User: The target is a response regulator from a Flavobacterium species, possibly just one domain of it: MAKEIKSILLIEDDLAINYFHKRLFLKLEISNSVLPFFNVSDALKELVNLNTTLSKNDLVFIFLDINMPEIDGWSFLEEFDKIRSTLIGEFKIFFLSGSINPEDIEKAKNNNLVTNYYAKPLMMEGILELKEIYS

The starting design is a 90-residue minibinder: SLAGIAASILREVGEDDLARRILELLDVKPDLDLDEFEPFQNLFAASYALRELVRKARAAGGATPAQAKRIAELRANVHKRFREFARSLQ

Where do they meet?

Model: The binder's first and third helices lie against a largely hydrophobic target patch that includes Ile17, Tyr19, Phe20, Pro121 and Met123, bordered by the charged Asp14, Arg23, Lys27 and Lys120. Every structure and effect on binding described here is computed, not measured.

User: Binder Arg21 and Leu89, in helices 2 and 4, make no lasting contact with the target. Does Arg21→Gln + Leu89→Val strengthen or weaken the complex?

Model: It is predicted to strengthen it, and both substitutions are carried forward. Neither new residue engages the target, so the contacts do not explain the gain.

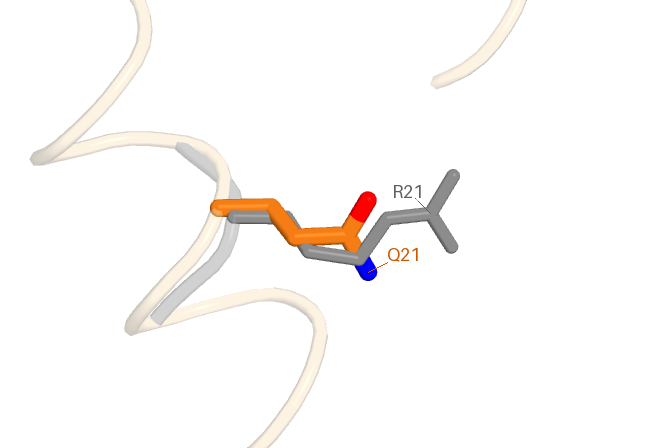
Binder Arg21→Gln, with no target residue near enough to draw; close-ups show the old side chain in gray, the new in orange and target residues in blue. Here and below, any dashes link polar atoms that lie close in one sampled model; the text follows the consensus of the predictions, so the two can differ.

User: Binder Arg51, in helix 3, forms a salt bridge with target Asp14. Would the Arg51→Tyr mutant be expected to bind less well than the best design so far?

Model: Yes, far weaker binding is predicted, and the mutant cannot be placed reliably on the target. A neutral tyrosine cannot replace arginine's charge pairing with aspartate, which is the likely cause.

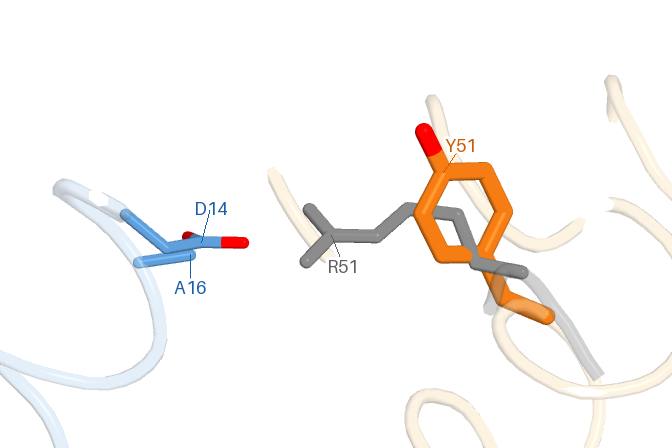
Binder Arg51→Tyr with target Asp14 and Ala16.

User: Binder Phe44, also in helix 3, rests against target Phe20. Can you tell me whether Phe44→Met improves or worsens binding?

Model: It greatly worsens predicted binding, leaving the binder's position uncertain. Methionine is hydrophobic too, but its flexible chain probably cannot supply the broad, rigid face that a ring offers target Phe20.

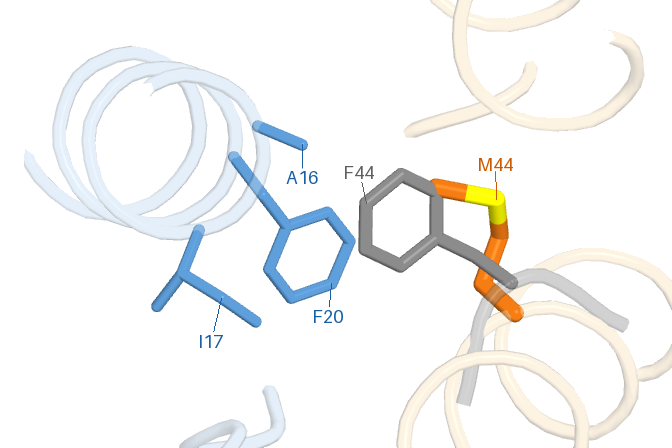
Binder Phe44→Met with target Ala16, Ile17 and Phe20.

User: Binder Leu2, in helix 1, touches target Tyr19, Phe20 and Arg23. Binder Asp35, in helix 3, lies against target Lys27 and forms a salt bridge with Arg23. If Leu2→Thr + Asp35→Asn were the only difference, would binding remain the same?

Model: No, it is expected to decrease. Thr2 makes only a backbone hydrogen bond to target Tyr19, and Asn35 keeps its neighbours but loses the salt bridge. Binder Phe44 also reaches target Ile17, while binder Gln41 leaves target Phe20. Lost hydrophobic cover, lost charge or both could be responsible.

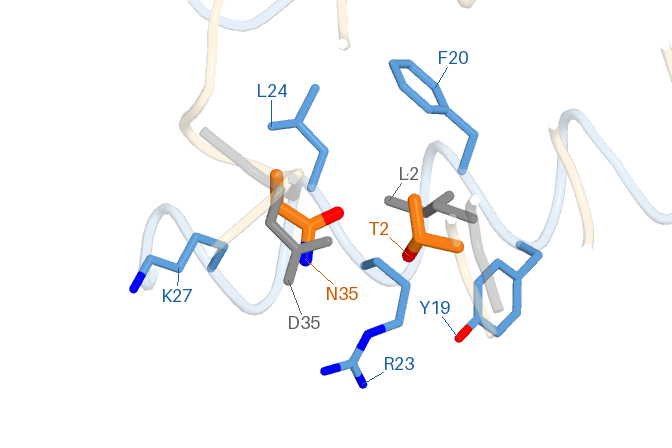
Binder Leu2→Thr + Asp35→Asn with target Tyr19, Phe20, Arg23, Leu24 and Lys27.

User: Binder Leu23 in helix 2 and Glu38 in helix 3 have no stable partner on the target. Does Leu23→Phe + Glu38→Tyr make this a better binder?

Model: Yes, by prediction, and both substitutions are kept. Binder Phe23 stays out of the interface, while Tyr38 settles against target Met124. That added hydrophobic contact is a plausible reason, though the pair's effects cannot be separated.

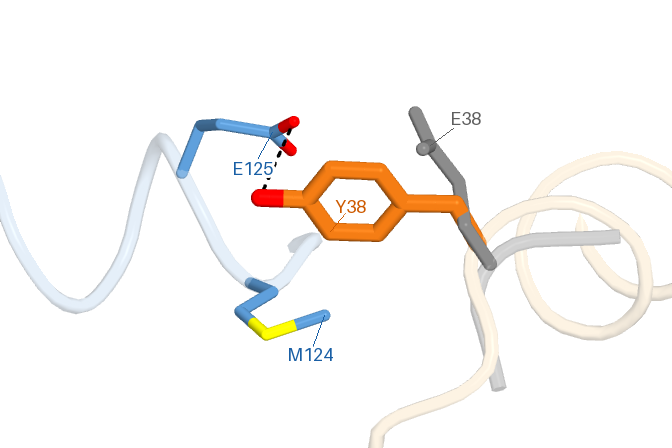
Binder Glu38→Tyr with target Met124 and Glu125.

User: Binder Leu2 still covers target Tyr19, Phe20 and Arg23. Does Leu2→Val strengthen or weaken the complex?

Model: It weakens the modelled complex. Valine touches only target Tyr19. Like threonine, it is shorter and branches near the backbone, so leucine's reach seems to matter here.

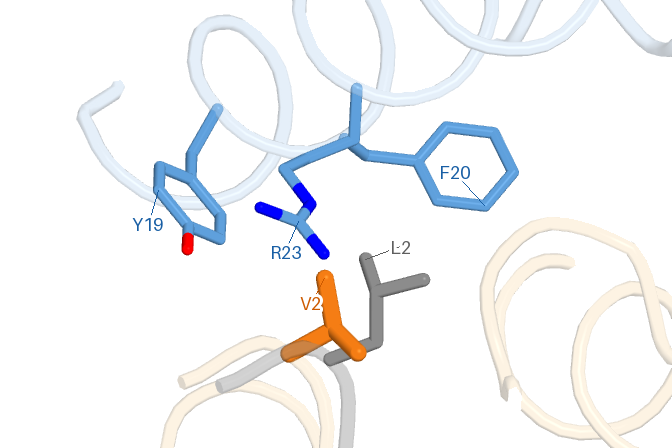
Binder Leu2→Val with target Tyr19, Phe20 and Arg23.

User: Ser1, at the binder's N-terminus, only grazes target Tyr19. Would the Ser1→Pro mutant be predicted to bind less well?

Model: Yes, weaker binding is expected. Proline brushes target Tyr19 just as lightly, so the contacts offer no explanation.

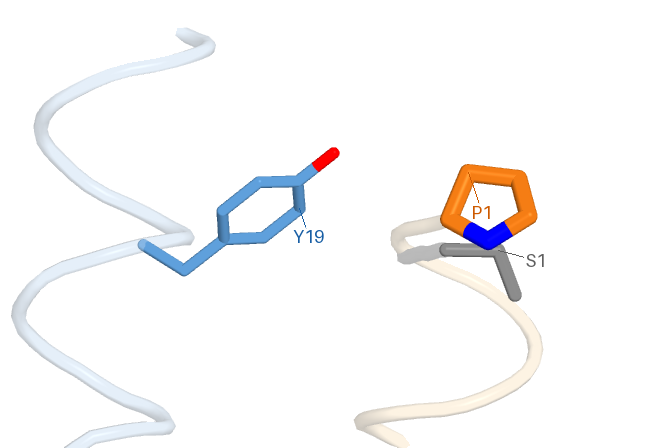
Binder Ser1→Pro with target Tyr19.

User: Binder Gln41, in helix 3, sits against target Phe20. Can you tell me whether Gln41→Arg improves or worsens binding?

Model: It worsens predicted binding considerably. Arginine lies against target Leu24 instead, binder Glu36 loses target Met124, and binder Ala45 loses target Pro121. A long, charged side chain probably fits this hydrophobic stretch poorly and disturbs the helix's seating.

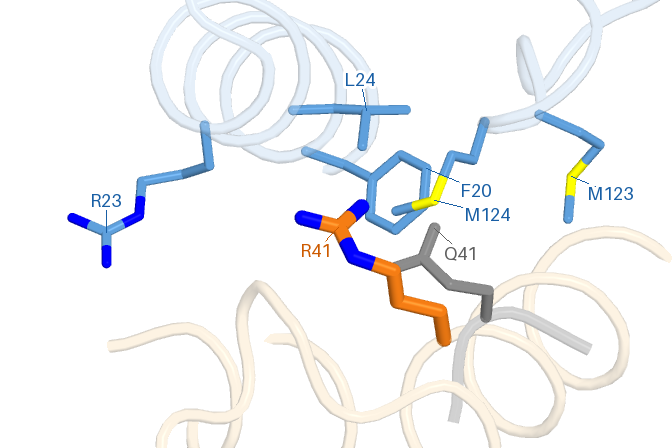
Binder Gln41→Arg with target Phe20, Arg23, Leu24, Met123 and Met124.

User: Binder Asp35 pairs with target Arg23 and touches Lys27, while binder Phe44 now meets target Ile17, Phe20 and Pro121. With Asp35→Asn + Phe44→Met as the only difference, would binding remain the same?

Model: No, it is predicted to fall sharply, and no dependable arrangement of the complex emerges. Phe44→Met did likewise on its own, so losing the ring may suffice; the share of Asp35→Asn is unknown.

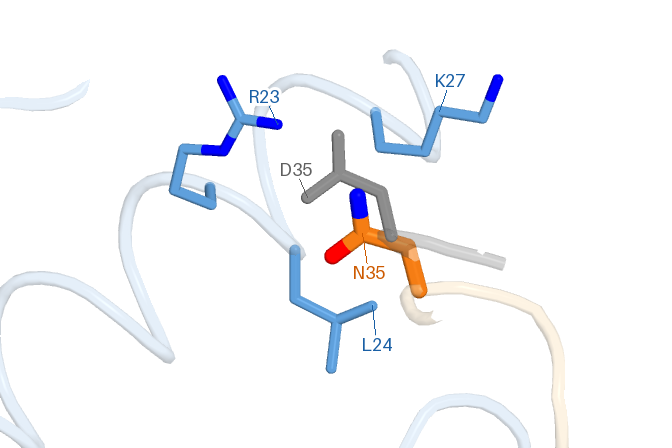
Binder Asp35→Asn with target Arg23, Leu24 and Lys27.

User: In helix 3, binder Glu36 touches target Lys27 and Met124, and binder Ala45 touches target Pro121 and Met123. Does Glu36→Tyr + Ala45→Glu make this a better binder?

Model: No, the prediction is a worse one. Tyr36 keeps both neighbours, adds target Leu28 and hydrogen-bonds to the backbone of target Lys27. But Glu45 retains only target Met123, and binder Tyr48 loses its hydrogen bond to target Lys120. A carboxylate may be unwelcome in alanine's nonpolar niche, although neither substitution is isolated.

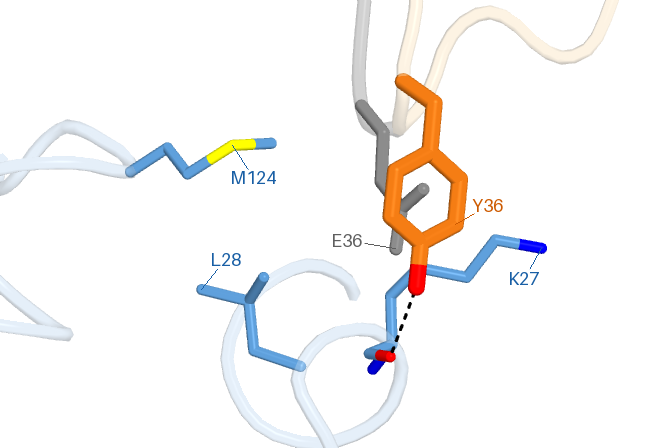
Binder Glu36→Tyr with target Lys27, Leu28 and Met124.

User: Binder Tyr48, in helix 3, lies against target Ile17, Lys120 and Pro121 and hydrogen-bonds to Lys120. Binder Glu36 still touches target Lys27 and Met124. Does Glu36→Phe + Tyr48→Lys strengthen or weaken the complex?

Model: It is predicted to weaken it greatly, with no trustworthy placement of the binder. Lysine removes a ring and could bring positive charge near target Lys120, which makes it a suspect, but Phe36 may contribute too.

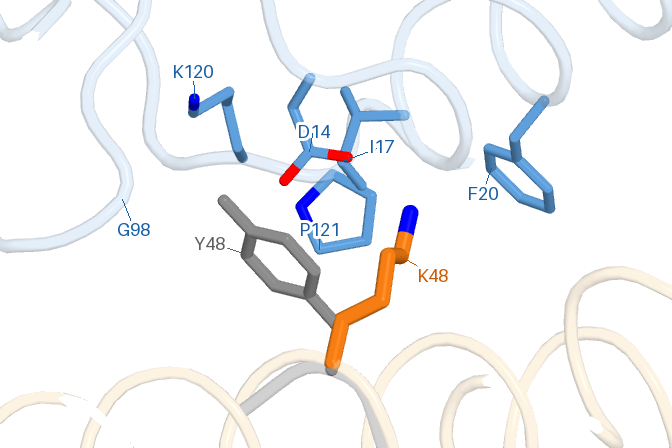
Binder Tyr48→Lys, overlaid on the earlier design's pose, with target Asp14, Ile17, Phe20, Gly98, Lys120 and Pro121.

User: With binder Glu36 beside those same target residues, Lys27 and Met124, would a mutant with Glu36→Asp alone be expected to bind less well?

Model: No, comparable binding is predicted, and Glu36 stays. Aspartate keeps the charge and both contacts, so the extra length of glutamate appears unnecessary.

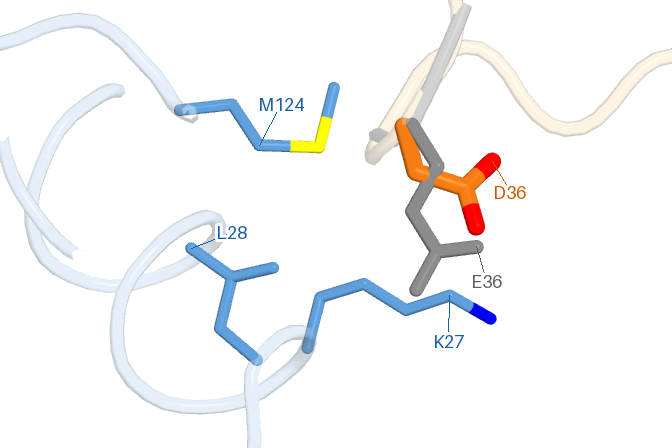
Binder Glu36→Asp with target Lys27, Leu28 and Met124.

User: Binder Gly4, in helix 1, has no persistent target contact. Can you tell me whether Gly4→Glu improves or worsens binding?

Model: It improves predicted binding and joins the best design so far. Glu4 does not engage the target, but other contacts shift. Binder Ile5 takes over target Phe20 from Leu2. Binder Asp31 replaces Asp33 in a salt bridge to target Lys27, which also gains a hydrogen bond from the backbone of binder Leu32. Binder Asp35 leaves target Arg23. Glutamate favors a helix more than glycine does, so it may act by steadying helix 1.

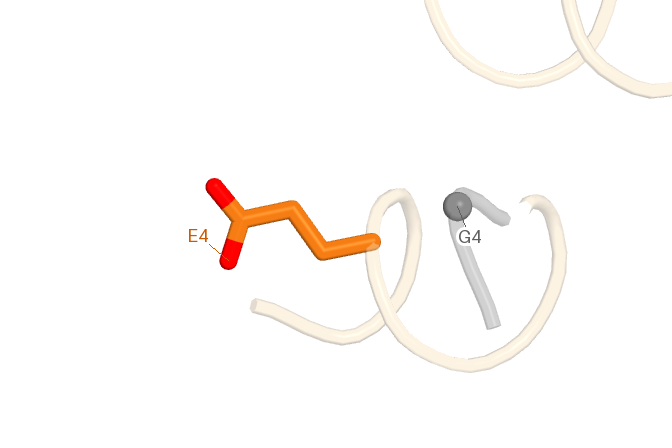
Binder Gly4→Glu, with no target residue within drawing distance.

User: Binder Arg87, in helix 4, holds no contact with the target. If Arg87→Lys were the only difference, would binding remain the same?

Model: Yes, it is expected to stay about the same, and the substitution is not kept. Lysine preserves the charge and likewise stays off the interface.

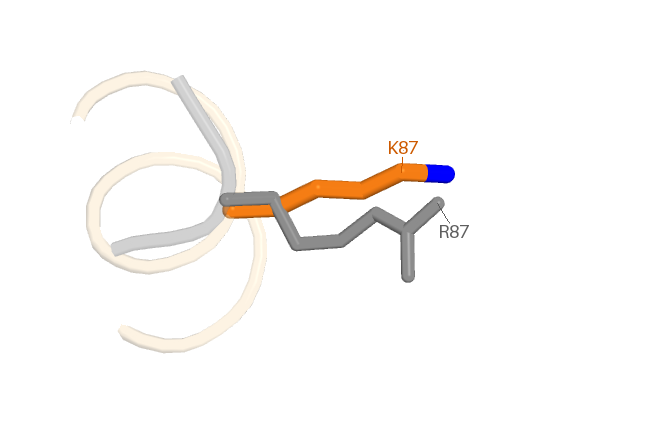
Binder Arg87→Lys, with no target residue close enough to show.

User: Binder Tyr48 now touches target Ile17, Lys120 and Pro121 without the hydrogen bond. Does Tyr48→His make this a better binder?

Model: No, it is predicted to be much the same, so Tyr48 remains. Histidine keeps target Ile17 and Pro121 but loses Lys120, while binder Phe37 gains target Arg23. A smaller ring seems adequate here.

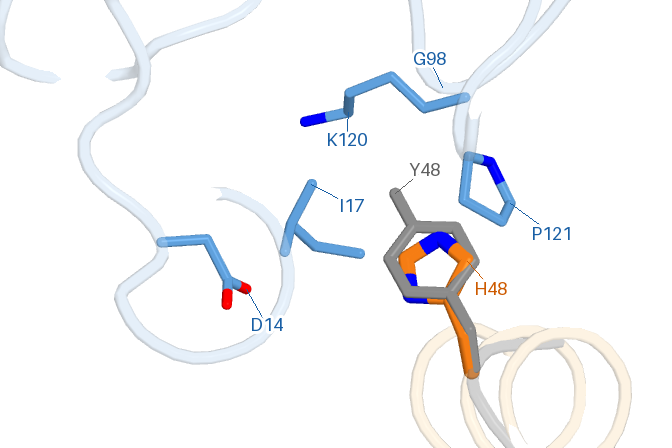
Binder Tyr48→His with target Asp14, Ile17, Gly98, Lys120 and Pro121.

User: Binder Arg51 still forms its salt bridge with target Asp14. In the best design so far, does Arg51→Tyr strengthen or weaken the complex?

Model: It again weakens it greatly in the prediction. Tyrosine scarcely reaches target Asp14, and binder Tyr48 trades its contact with target Pro121 for a hydrogen bond to Lys120. The same result in two backgrounds supports the importance of the charge pair.

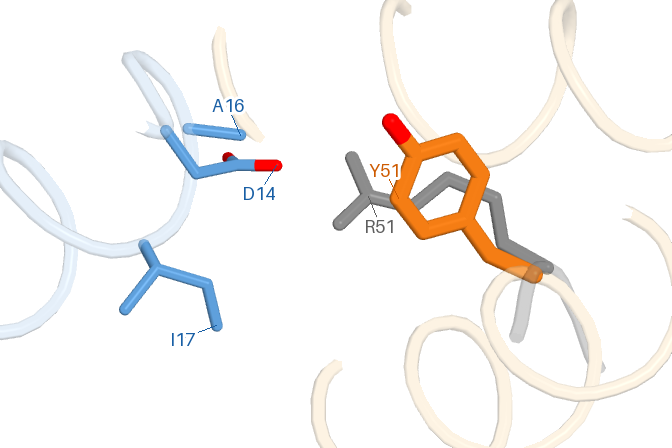
Binder Arg51→Tyr with target Asp14, Ala16 and Ile17.

User: Binder Leu25 in helix 2 and Ala68 in helix 4 make no regular contact with the target. Would the Leu25→Ile + Ala68→Arg mutant be predicted to bind less well?

Model: No, similar binding is expected, and neither substitution is adopted. Both new residues remain outside the interface, which fits the lack of effect.

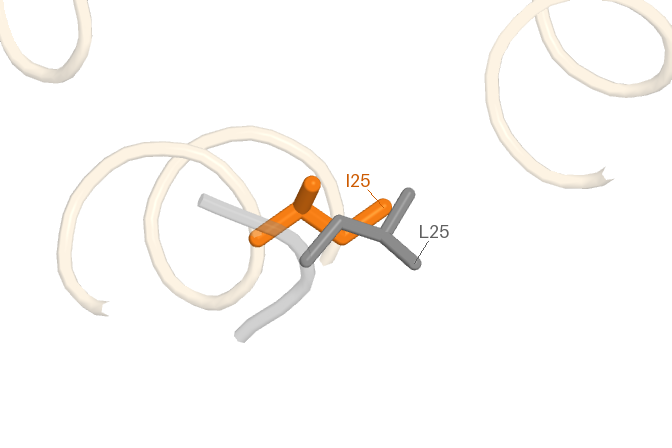
Binder Leu25→Ile, with no target residue near enough to appear.

User: In helix 3, binder Phe37 touches target Phe20, Leu24, Lys27 and Met124. Binder Tyr38 touches target Met124 and hydrogen-bonds to Glu125. Can you tell me whether Phe37→Glu + Tyr38→His improves or worsens binding?

Model: It worsens predicted binding by a wide margin. Neither new residue holds onto the target. Binder Leu2 regains target Phe20 and binder Asp35 regains its salt bridge to target Arg23, while binder Ile5, Asp31 and Leu32 lose their recently gained contacts. Replacing both large rings with more polar groups probably uncovers the hydrophobic patch, though the blame cannot be divided.

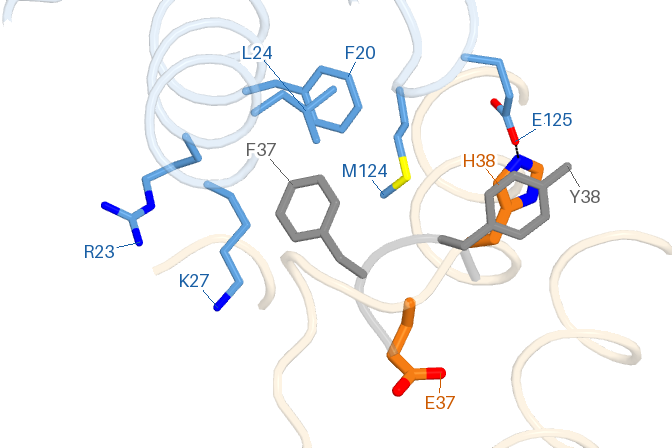
Binder Phe37→Glu + Tyr38→His with target Phe20, Arg23, Leu24, Lys27, Met124 and Glu125.

User: Which design comes out best overall?

Model: The one carrying Gly4→Glu + Arg21→Gln + Leu23→Phe + Glu38→Tyr + Leu89→Val, which is predicted to bind far better than the start and has a confidently modelled interface: SLAEIAASILREVGEDDLARQIFELLDVKPDLDLDEFYPFQNLFAASYALRELVRKARAAGGATPAQAKRIAELRANVHKRFREFARSVQ

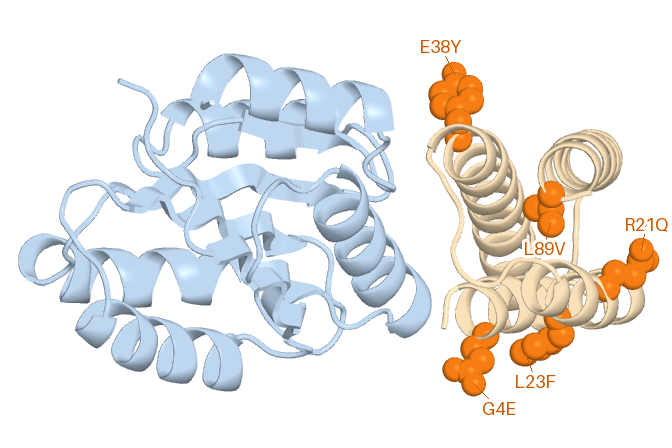
The whole final complex, with the target in pale blue, the binder in pale orange and side chains that differ from the start as orange spheres.

User: What does this target want from a binder?

Model: The predictions favor an aromatic face on binder helix 3, flanked by charge pairs. Phe44 covers target Ala16, Ile17, Phe20 and Pro121, and Arg51 pairs with target Asp14. Phe37 and Tyr38 together appear important around target Leu24, Met124 and Glu125. Position 48 accepts tyrosine or histidine against target Ile17 and Pro121. The neutral Gln41 fits between target Phe20, Met123 and Met124, with hydrogen bonds to the Met124 backbone and Glu125, and the small Ala45 sits by target Pro121 and Met123.

At the edge, binder Asp31 pairs with target Lys27, and position 36 takes either acidic residue. In helix 1, the predictions favor leucine at position 2 and glutamate over glycine at 4, with Ile5 covering target Tyr19 and Phe20.

They disfavor proline at binder position 1, valine at 2, arginine at 41, methionine at 44 and tyrosine at 51. Glutamate at 37 or 45 and lysine at 48 also look risky, although each appears only alongside another substitution.